Tuning a nanobody against ribonuclease PH

The starting design is a 115-residue nanobody that sits against the C-terminal helix of ribonuclease PH, a bacterial enzyme that trims tRNA precursors. All the structures and binding outcomes here are predictions from modelled complexes, not measurements.

Target sequence: MRPSRRAPDELRPVTLERGVVKYAEGSCLVKFGDTHVLVTATLEDRLPPWLKGQGRGWVTAEYGMLPRATSERTRREASAGKQSGRTVEIQRLIGRSLRTIINLEALGERQITVDCDVLQADGGTRTASITGAWVALADCVNWMKARNMVKANVLRDNVAAISCGIYNGTPVLDLDYAEDSEAQTDANFVMTGDGRIIEVQGTAEREPFTQDELLALMALAQKGIARLVDLQKLAVA

Starting nanobody: QLQLVESGGGLVQAGGSMRLSCAASRNISDDVMGWHRQAPGKQRELVAKILKDVTYYADSVKGRFTISRDNTKNTVYLQMNSLKVEDTAVYYCAAIDVLEGRVYWGQGTQVTVSS

Computed backbone of the complex, before any changes:
Amino acid sequence: MRPSRRAPDELRPVTLERGVVKYAEGSCLVKFGDTHVLVTATLEDRLPPWLKGQGRGWVTAEYGMLPRATSERTRREASAGKQSGRTVEIQRLIGRSLRTIINLEALGERQITVDCDVLQADGGTRTASITGAWVALADCVNWMKARNMVKANVLRDNVAAISCGIYNGTPVLDLDYAEDSEAQTDANFVMTGDGRIIEVQGTAEREPFTQDELLALMALAQKGIARLVDLQKLAVA
Amino acid sequence: QLQLVESGGGLVQAGGSMRLSCAASRNISDDVMGWHRQAPGKQRELVAKILKDVTYYADSVKGRFTISRDNTKNTVYLQMNSLKVEDTAVYYCAAIDVLEGRVYWGQGTQVTVSS
Repeated sequence: MRPSRRAPDELRPVTLERGVVKYAEGSCLVKFGDTHVLVTATLEDRLPPWLKGQGRGWVTAEYGMLPRATSERTRREASAGKQSGRTVEIQRLIGRSLRTIINLEALGERQITVDCDVLQADGGTRTASITGAWVALADCVNWMKARNMVKANVLRDNVAAISCGIYNGTPVLDLDYAEDSEAQTDANFVMTGDGRIIEVQGTAEREPFTQDELLALMALAQKGIARLVDLQKLAVA
Repeated sequence: QLQLVESGGGLVQAGGSMRLSCAASRNISDDVMGWHRQAPGKQRELVAKILKDVTYYADSVKGRFTISRDNTKNTVYLQMNSLKVEDTAVYYCAAIDVLEGRVYWGQGTQVTVSS
């Protein structure tokens, strides 16, 4: 029995609320249970010089945690003067995940910056960030469409992400922090709306996991991501 | 191509109930379907939307209205209970293509709530 008392294939309660800030062209407050991430998508109609003249745009991502997103306060990375390797890894993952489903030529010579700010961390901050980032991005693209800045089909598909793990020998979906800290194996999956895989990350804590266990985790992730994609579609419709 | 045809509107007294139907010309099981309404002199507003078993309701109708679907009939329903005069509007069925950003509208059906 998992600490959260959820069934093995059960997501935490998920909410995706868009339009939550005044200035950014797109936004989403994403909640995976007690994990809360504020995501903004900011449109700029200019590119860095080395990208100009190619008839296509760009999408980047930045990621950070508020000092009190955790049970103990942590110092801001800006005050410390250095991003951690984990922060850099996560923001690069978000950026490349989003780029797989965007038609950069349809975006035109524009840049969208996605900022993910973790307000409250309870496991799965990177997966919540990716899932909310697609909503913020879609919200931003709709803002552009309403102003005739782009034609249809800037987004090729949805993208969402979820964690899975092996907890007391059972593959389970969507680990919270308590479960992640005790899981024998944890994994993260990033997939498109049509079920293609963008990223698989898997780590055993002590005993290596088997190929069959990986396939079981992947099947759970596919089910969970399909549900997240449905929720994303409903949020932006 | 998608055609949506609303039915079930009419005149009802305050406190009454009414069920709207929206028949779709093709399978809608994977589409986001919704109901919007437009009162005289106001802008069209979202009432409810549904995708598979997930629903959303505007605050003004929560607890009073229920959206549902029957995929074997390609039909979406809006059950409206405890109707108020301010619910008077033309009600429109919508299908939303999220990636394309296109909305398909029905012709609308009038709901009039009298006191």

The nanobody's CDR2 loop follows the helix. Its Leu51 rests on the target's Asp230 and Lys233, its Val54 covers Leu231 and Leu234, and its Lys52 and Asp53 form salt bridges with Asp230 and Arg227, respectively. Its Lys49 hydrogen-bonds to the backbone at the helix's end, despite the nearby positive charge of target Arg18.

Val32 in CDR1 joins Ile96 and Val98 in CDR3 around the target's last residue, Ala237. Further along CDR3, the backbones of Leu99 and Glu100 hydrogen-bond to target Lys145. Throughout, swaps are in the nanobody, and residues numbered above 115 belong to the target.

1. Q: What is the predicted effect of L51Y/I96Q on binding? A: Binding is enhanced in the model. Tyr51 keeps leucine's contacts with target Asp230 and Lys233 and adds a hydrogen bond to Lys233, while Gln96 rests on Ala237 as isoleucine did. A ring with a polar tip plausibly suits this charged stretch of helix, although neither swap is tested alone. Both carry forward into the running best.

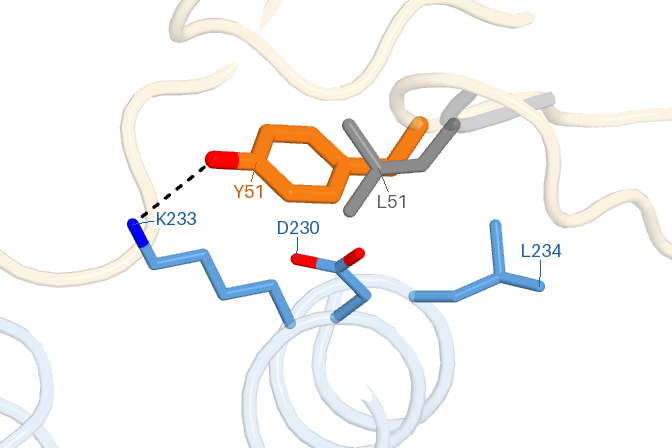
L51Y beside Asp230, Lys233 and Leu234, with the old side chain in gray, the new one in orange and target residues in blue. Each close-up shows one of several predicted models, with close polar atoms joined by dashes; a bond that most other predictions lack is treated as absent in the text.

2. Q: Is Q96Y/L99V expected to improve, impair or maintain binding? A: It is expected to impair it severely. Tyr96 still meets target Ala237, but Val99 loses leucine's packing against Leu155 and Asp157, and the nanobody's Glu100 loses its bond to Lys145. Valine may be too short to reach that target loop, though the bulky tyrosine could share the blame. Neither swap is kept.

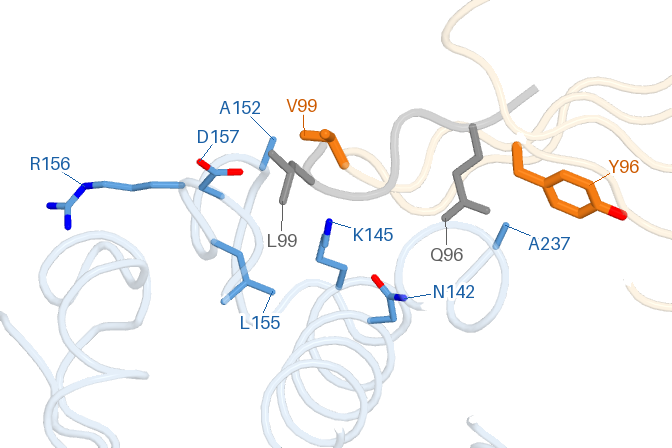
Q96Y/L99V with target residues including Lys145, Leu155, Asp157 and Ala237.

3. Q: Does Y51R make the nanobody a weaker binder? A: Yes, it is predicted to be far weaker. Tyrosine lay against target Asp230 and Lys233, whereas the arginine variant cannot be placed reliably. Repulsion from Lys233 or the loss of the ring could be responsible, but there are no trustworthy new contacts to check. Tyr51 stays.

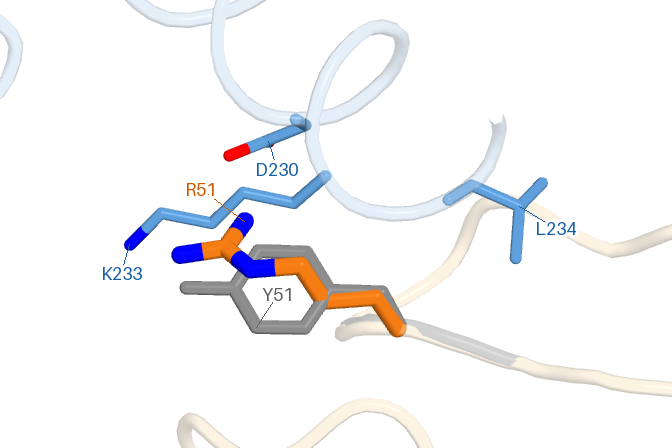
Y51R overlaid on the earlier design's pose, near target Asp230, Lys233 and Leu234.

4. Q: What does K52V/L99K do to binding? A: It reduces predicted binding. Valine has no charge with which to maintain the salt bridge to target Asp230. Lys99 gives up leucine's contacts with Lys145, Leu155 and Asp157 and only grazes Asn153. Either loss could account for the decline, and the running best stands.

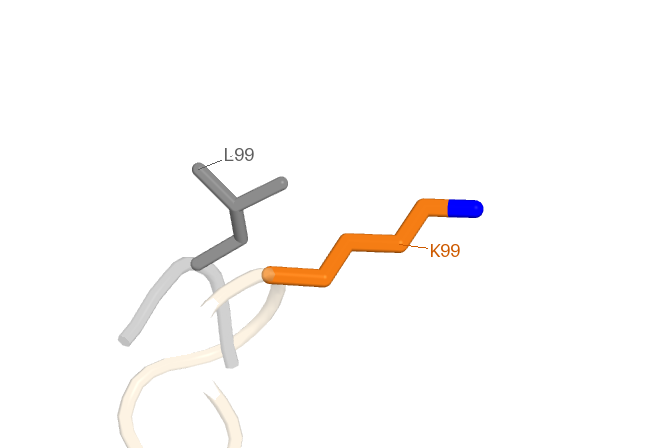
L99K, with the old binder overlaid on the new pose.

5. Q: Is E100N likely to help, harm or preserve binding? A: The prediction is that it harms binding. Glu100 bonded to target Lys145 through its backbone, while Asn100 makes no lasting contact. Asparagine has the same backbone, so the effect is presumably indirect: glutamate's negative charge may help hold the loop near the lysine. Glu100 is retained.

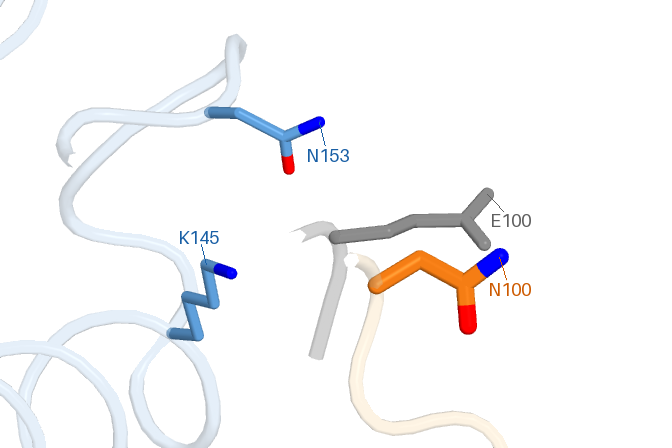
E100N with target Lys145 and Asn153.

6. Q: Does V54W/T55W weaken the nanobody's hold? A: Yes, the computed binding is much weaker. Trp54 keeps valine's contacts with target Asp230 and Leu231 and trades Leu234 for Arg227. Trp55, like threonine, only brushes Leu234. Two adjacent tryptophans may be hard for the loop to accommodate, but the contacts do not explain so large a drop. The pair is discarded.

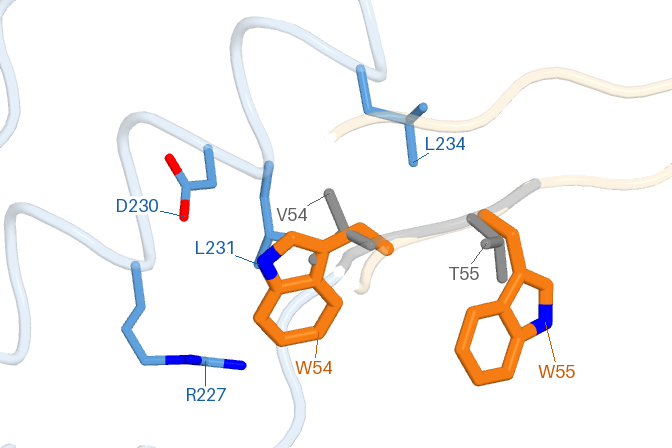
V54W/T55W with target Arg227, Asp230, Leu231 and Leu234.

7. Q: How does binding respond to K49L/V98W? A: Predicted binding falls sharply, and no dependable pose emerges. Leucine's side chain cannot supply the hydrogen bonds that Lys49 made to the backbone of target Leu234 and Ala237. Tryptophan may also crowd the spot where Val98 met Lys233, Val236 and Ala237. The two effects cannot be separated, and both swaps are dropped.

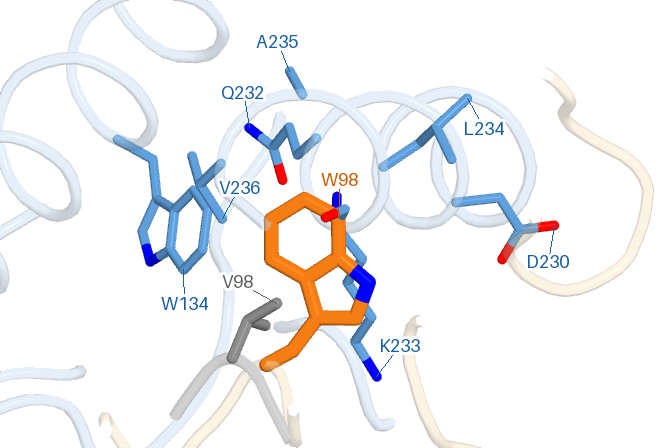
V98W overlaid on the earlier design's pose, among target residues including Trp134, Lys233 and Val236.

8. Q: Should Y51N/T55A improve, impair or maintain binding? A: It is predicted to impair binding greatly, leaving the nanobody's placement uncertain. Thr55 had little contact with the target, so suspicion falls on replacing Tyr51. Asparagine can form hydrogen bonds but probably lacks the reach and surface that tyrosine offered target Asp230 and Lys233. The running best is unchanged.

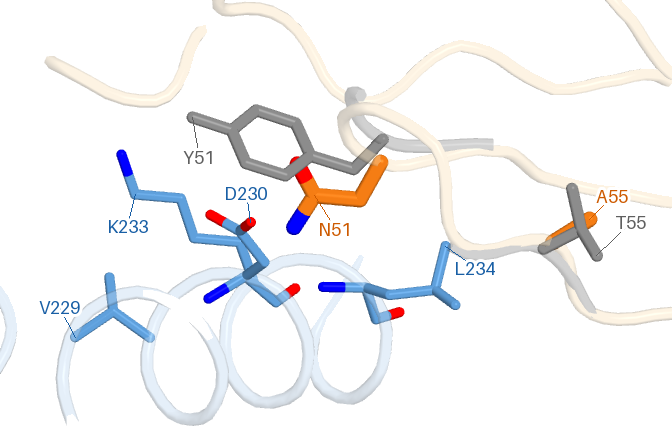
Y51N/T55A overlaid on the earlier design's pose, with target Val229, Asp230, Lys233 and Leu234.

9. Q: Is the L99M/E100T variant a weaker binder? A: Yes, weaker in the model. Neither new residue holds a steady contact, so both backbone bonds to target Lys145 disappear, along with the packing on Leu155 and Asp157. Methionine is hydrophobic like leucine, which hints that shape matters too, though losing Glu100 could be enough by itself. Neither swap carries forward.

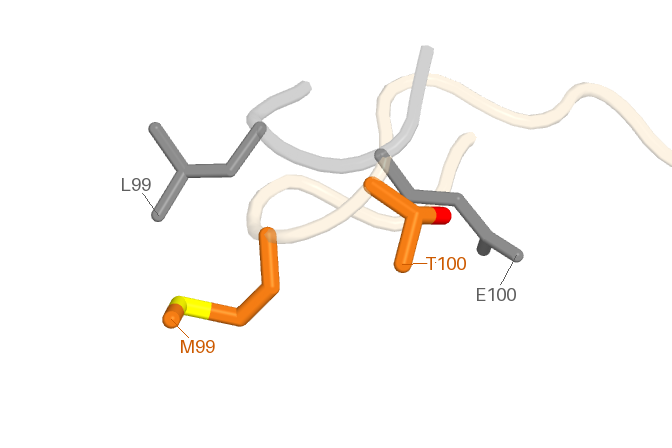
L99M/E100T, with the old binder overlaid on the new pose.

10. Q: What is the consequence of V32F/Y51D? A: Modelled binding is greatly reduced, and the variant has no convincing position on the target. Val32 fitted against target Lys233, Leu234 and Ala237, where phenylalanine may be too large. Asp51 removes the tyrosine ring and would put a negative charge beside Asp230. Either could disrupt the fit, and both are set aside.

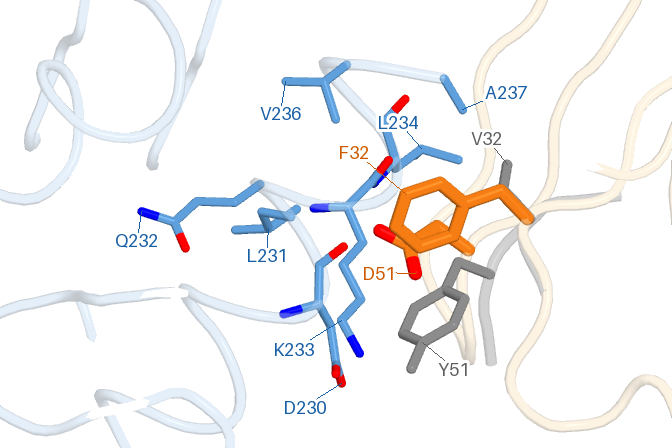
V32F/Y51D overlaid on the earlier design's pose, with target residues including Asp230, Lys233, Leu234 and Ala237.

11. Q: Would L99Q raise, lower or preserve affinity? A: It lowers predicted affinity. Glutamine keeps none of leucine's steady contacts with target Lys145, Leu155 and Asp157, and the nanobody's Tyr51 also loses its hydrogen bond to Lys233. This single swap suggests that leucine's nonpolar packing anchors CDR3 and helps seat the rest of the interface. Leu99 remains.

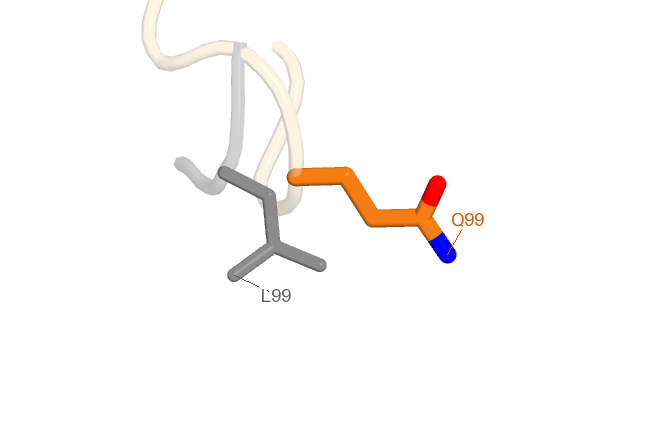
L99Q, with the old binder overlaid on the new pose.

12. Q: Does K52F/G101L make binding weaker? A: Yes, far weaker by prediction, with no reliable arrangement of the complex. Phenylalanine cannot replace the salt bridge from Lys52 to target Asp230. Gly101 only skimmed Lys145, but leucine there could crowd the target or restrict a bend in CDR3. The running best stays as it is.

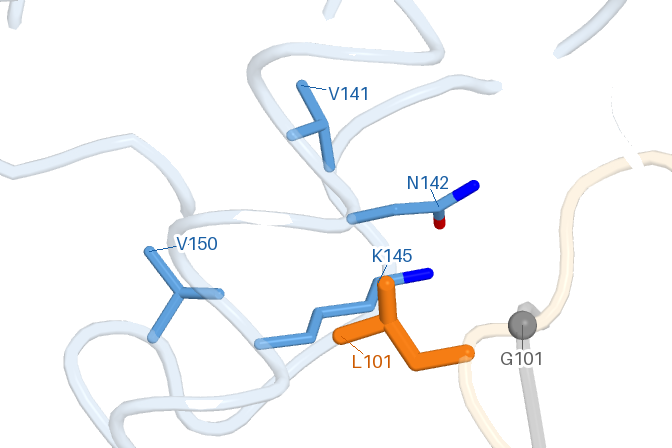
G101L overlaid on the earlier design's pose, near target Val141, Asn142, Lys145 and Val150.

13. Q: How does K49V/L99Q affect binding? A: Computed binding drops steeply, and the pose is unresolved. Valine's side chain cannot make lysine's hydrogen bonds to the end of the target helix. Since L99Q alone costs less in round 11, losing Lys49 appears to do further damage, even though it removes a like charge near target Arg18. Neither swap is adopted.

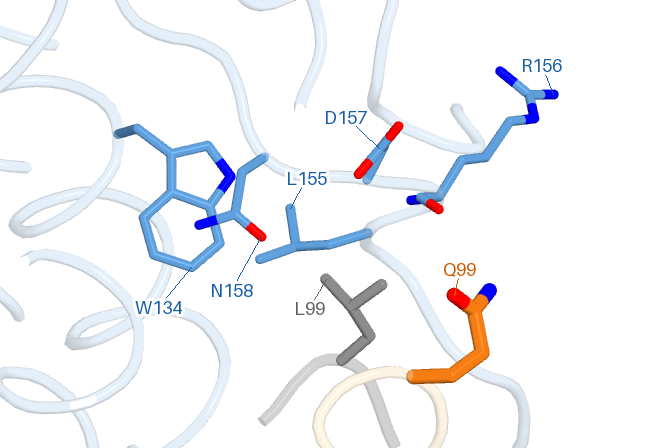
L99Q overlaid on the earlier design's pose, with target residues including Leu155, Arg156 and Asp157.

14. Q: Is K52R likely to improve, impair or maintain binding? A: It is predicted to maintain binding at about the same level. Arginine forms a salt bridge with target Asp230 just as lysine does, suggesting that the positive charge matters more than the group carrying it. With no clear gain, the running best keeps Lys52.

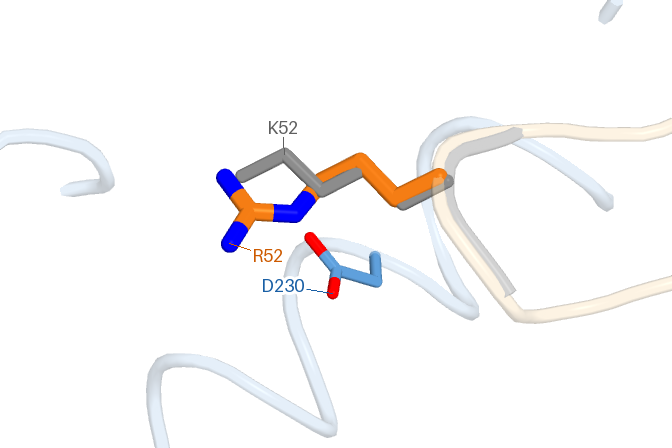
K52R beside target Asp230.

15. Q: Does Y51I/V98L give a weaker binder? A: Yes, a much weaker one in the model. Ile51 touches target Asp230, Lys233 and Leu234 but lacks tyrosine's hydrogen bond. Leu98 loses valine's contact with Val236, and the nanobody's Glu100 lets go of Lys145. The missing hydroxyl and a shifted CDR3 may both contribute, and the pair is left behind.

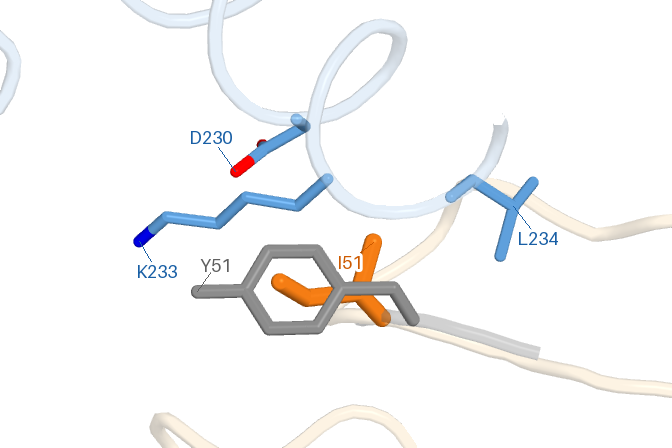
Y51I with target Asp230, Lys233 and Leu234.

16. Q: What does V54L mean for binding? A: Predicted binding is enhanced. Leu54 stays against target Asp230 and Leu231 and reaches Arg227 in place of Leu234. Nearby, the nanobody's Tyr51 picks up Leu234, Lys52 packs against Asp230, and Asp53 no longer sits close to that residue's like charge. Trp54 touches the same three residues in round 6, so the benefit probably lies in how leucine lets its neighbours settle. The swap joins the running best.

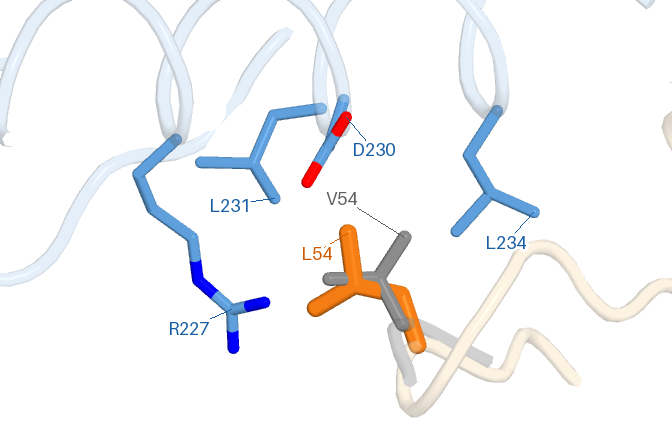
V54L with target Arg227, Asp230, Leu231 and Leu234.

The best design overall is L51Y/V54L/I96Q. It is predicted to bind far better than the starting nanobody, and its interface is modelled with confidence.

Final nanobody: QLQLVESGGGLVQAGGSMRLSCAASRNISDDVMGWHRQAPGKQRELVAKIYKDLTYYADSVKGRFTISRDNTKNTVYLQMNSLKVEDTAVYYCAAQDVLEGRVYWGQGTQVTVSS

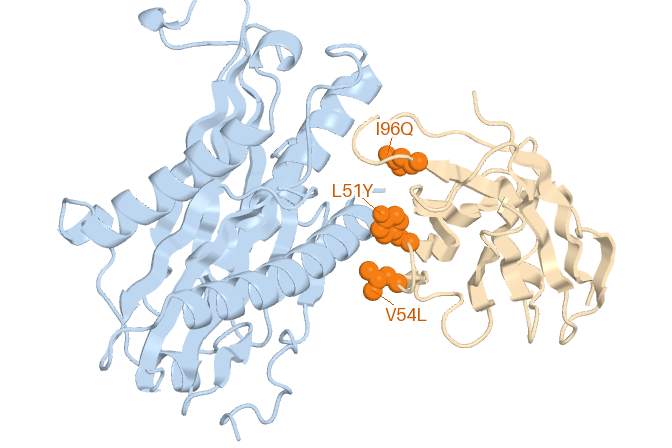
The whole final complex, with the target in pale blue, the nanobody in pale orange and the L51Y/V54L/I96Q side chains as orange spheres.

So what does this target want from a binder? Along its C-terminal helix, the predictions favor a CDR2 that combines packing with well-placed polar groups. That means lysine at 49 to bond to the backbone at the helix's end, tyrosine at 51 to lie against and hydrogen-bond to Lys233, and leucine at 54 to span Arg227, Asp230 and Leu231. Either lysine or arginine serves at 52, opposite Asp230. The nanobody's Asp53 pairs with Arg227, though it is never varied.

Around the helix tip, the favored design keeps compact valines at 32 and 98 and has glutamine at 96, whose separate contribution is unknown. Leucine at 99 and glutamate at 100 appear to secure a second foothold at target Lys145 and the loop from Leu155 to Asp157.

The predictions argue against replacing the nanobody's Tyr51, Leu99 or Glu100, since every substitute tried fares worse. They also discourage hydrophobic replacements for the lysines at 49 and 52, and large aromatic side chains at 32, 54, 55, 96 and 98, although those warnings rest on paired swaps.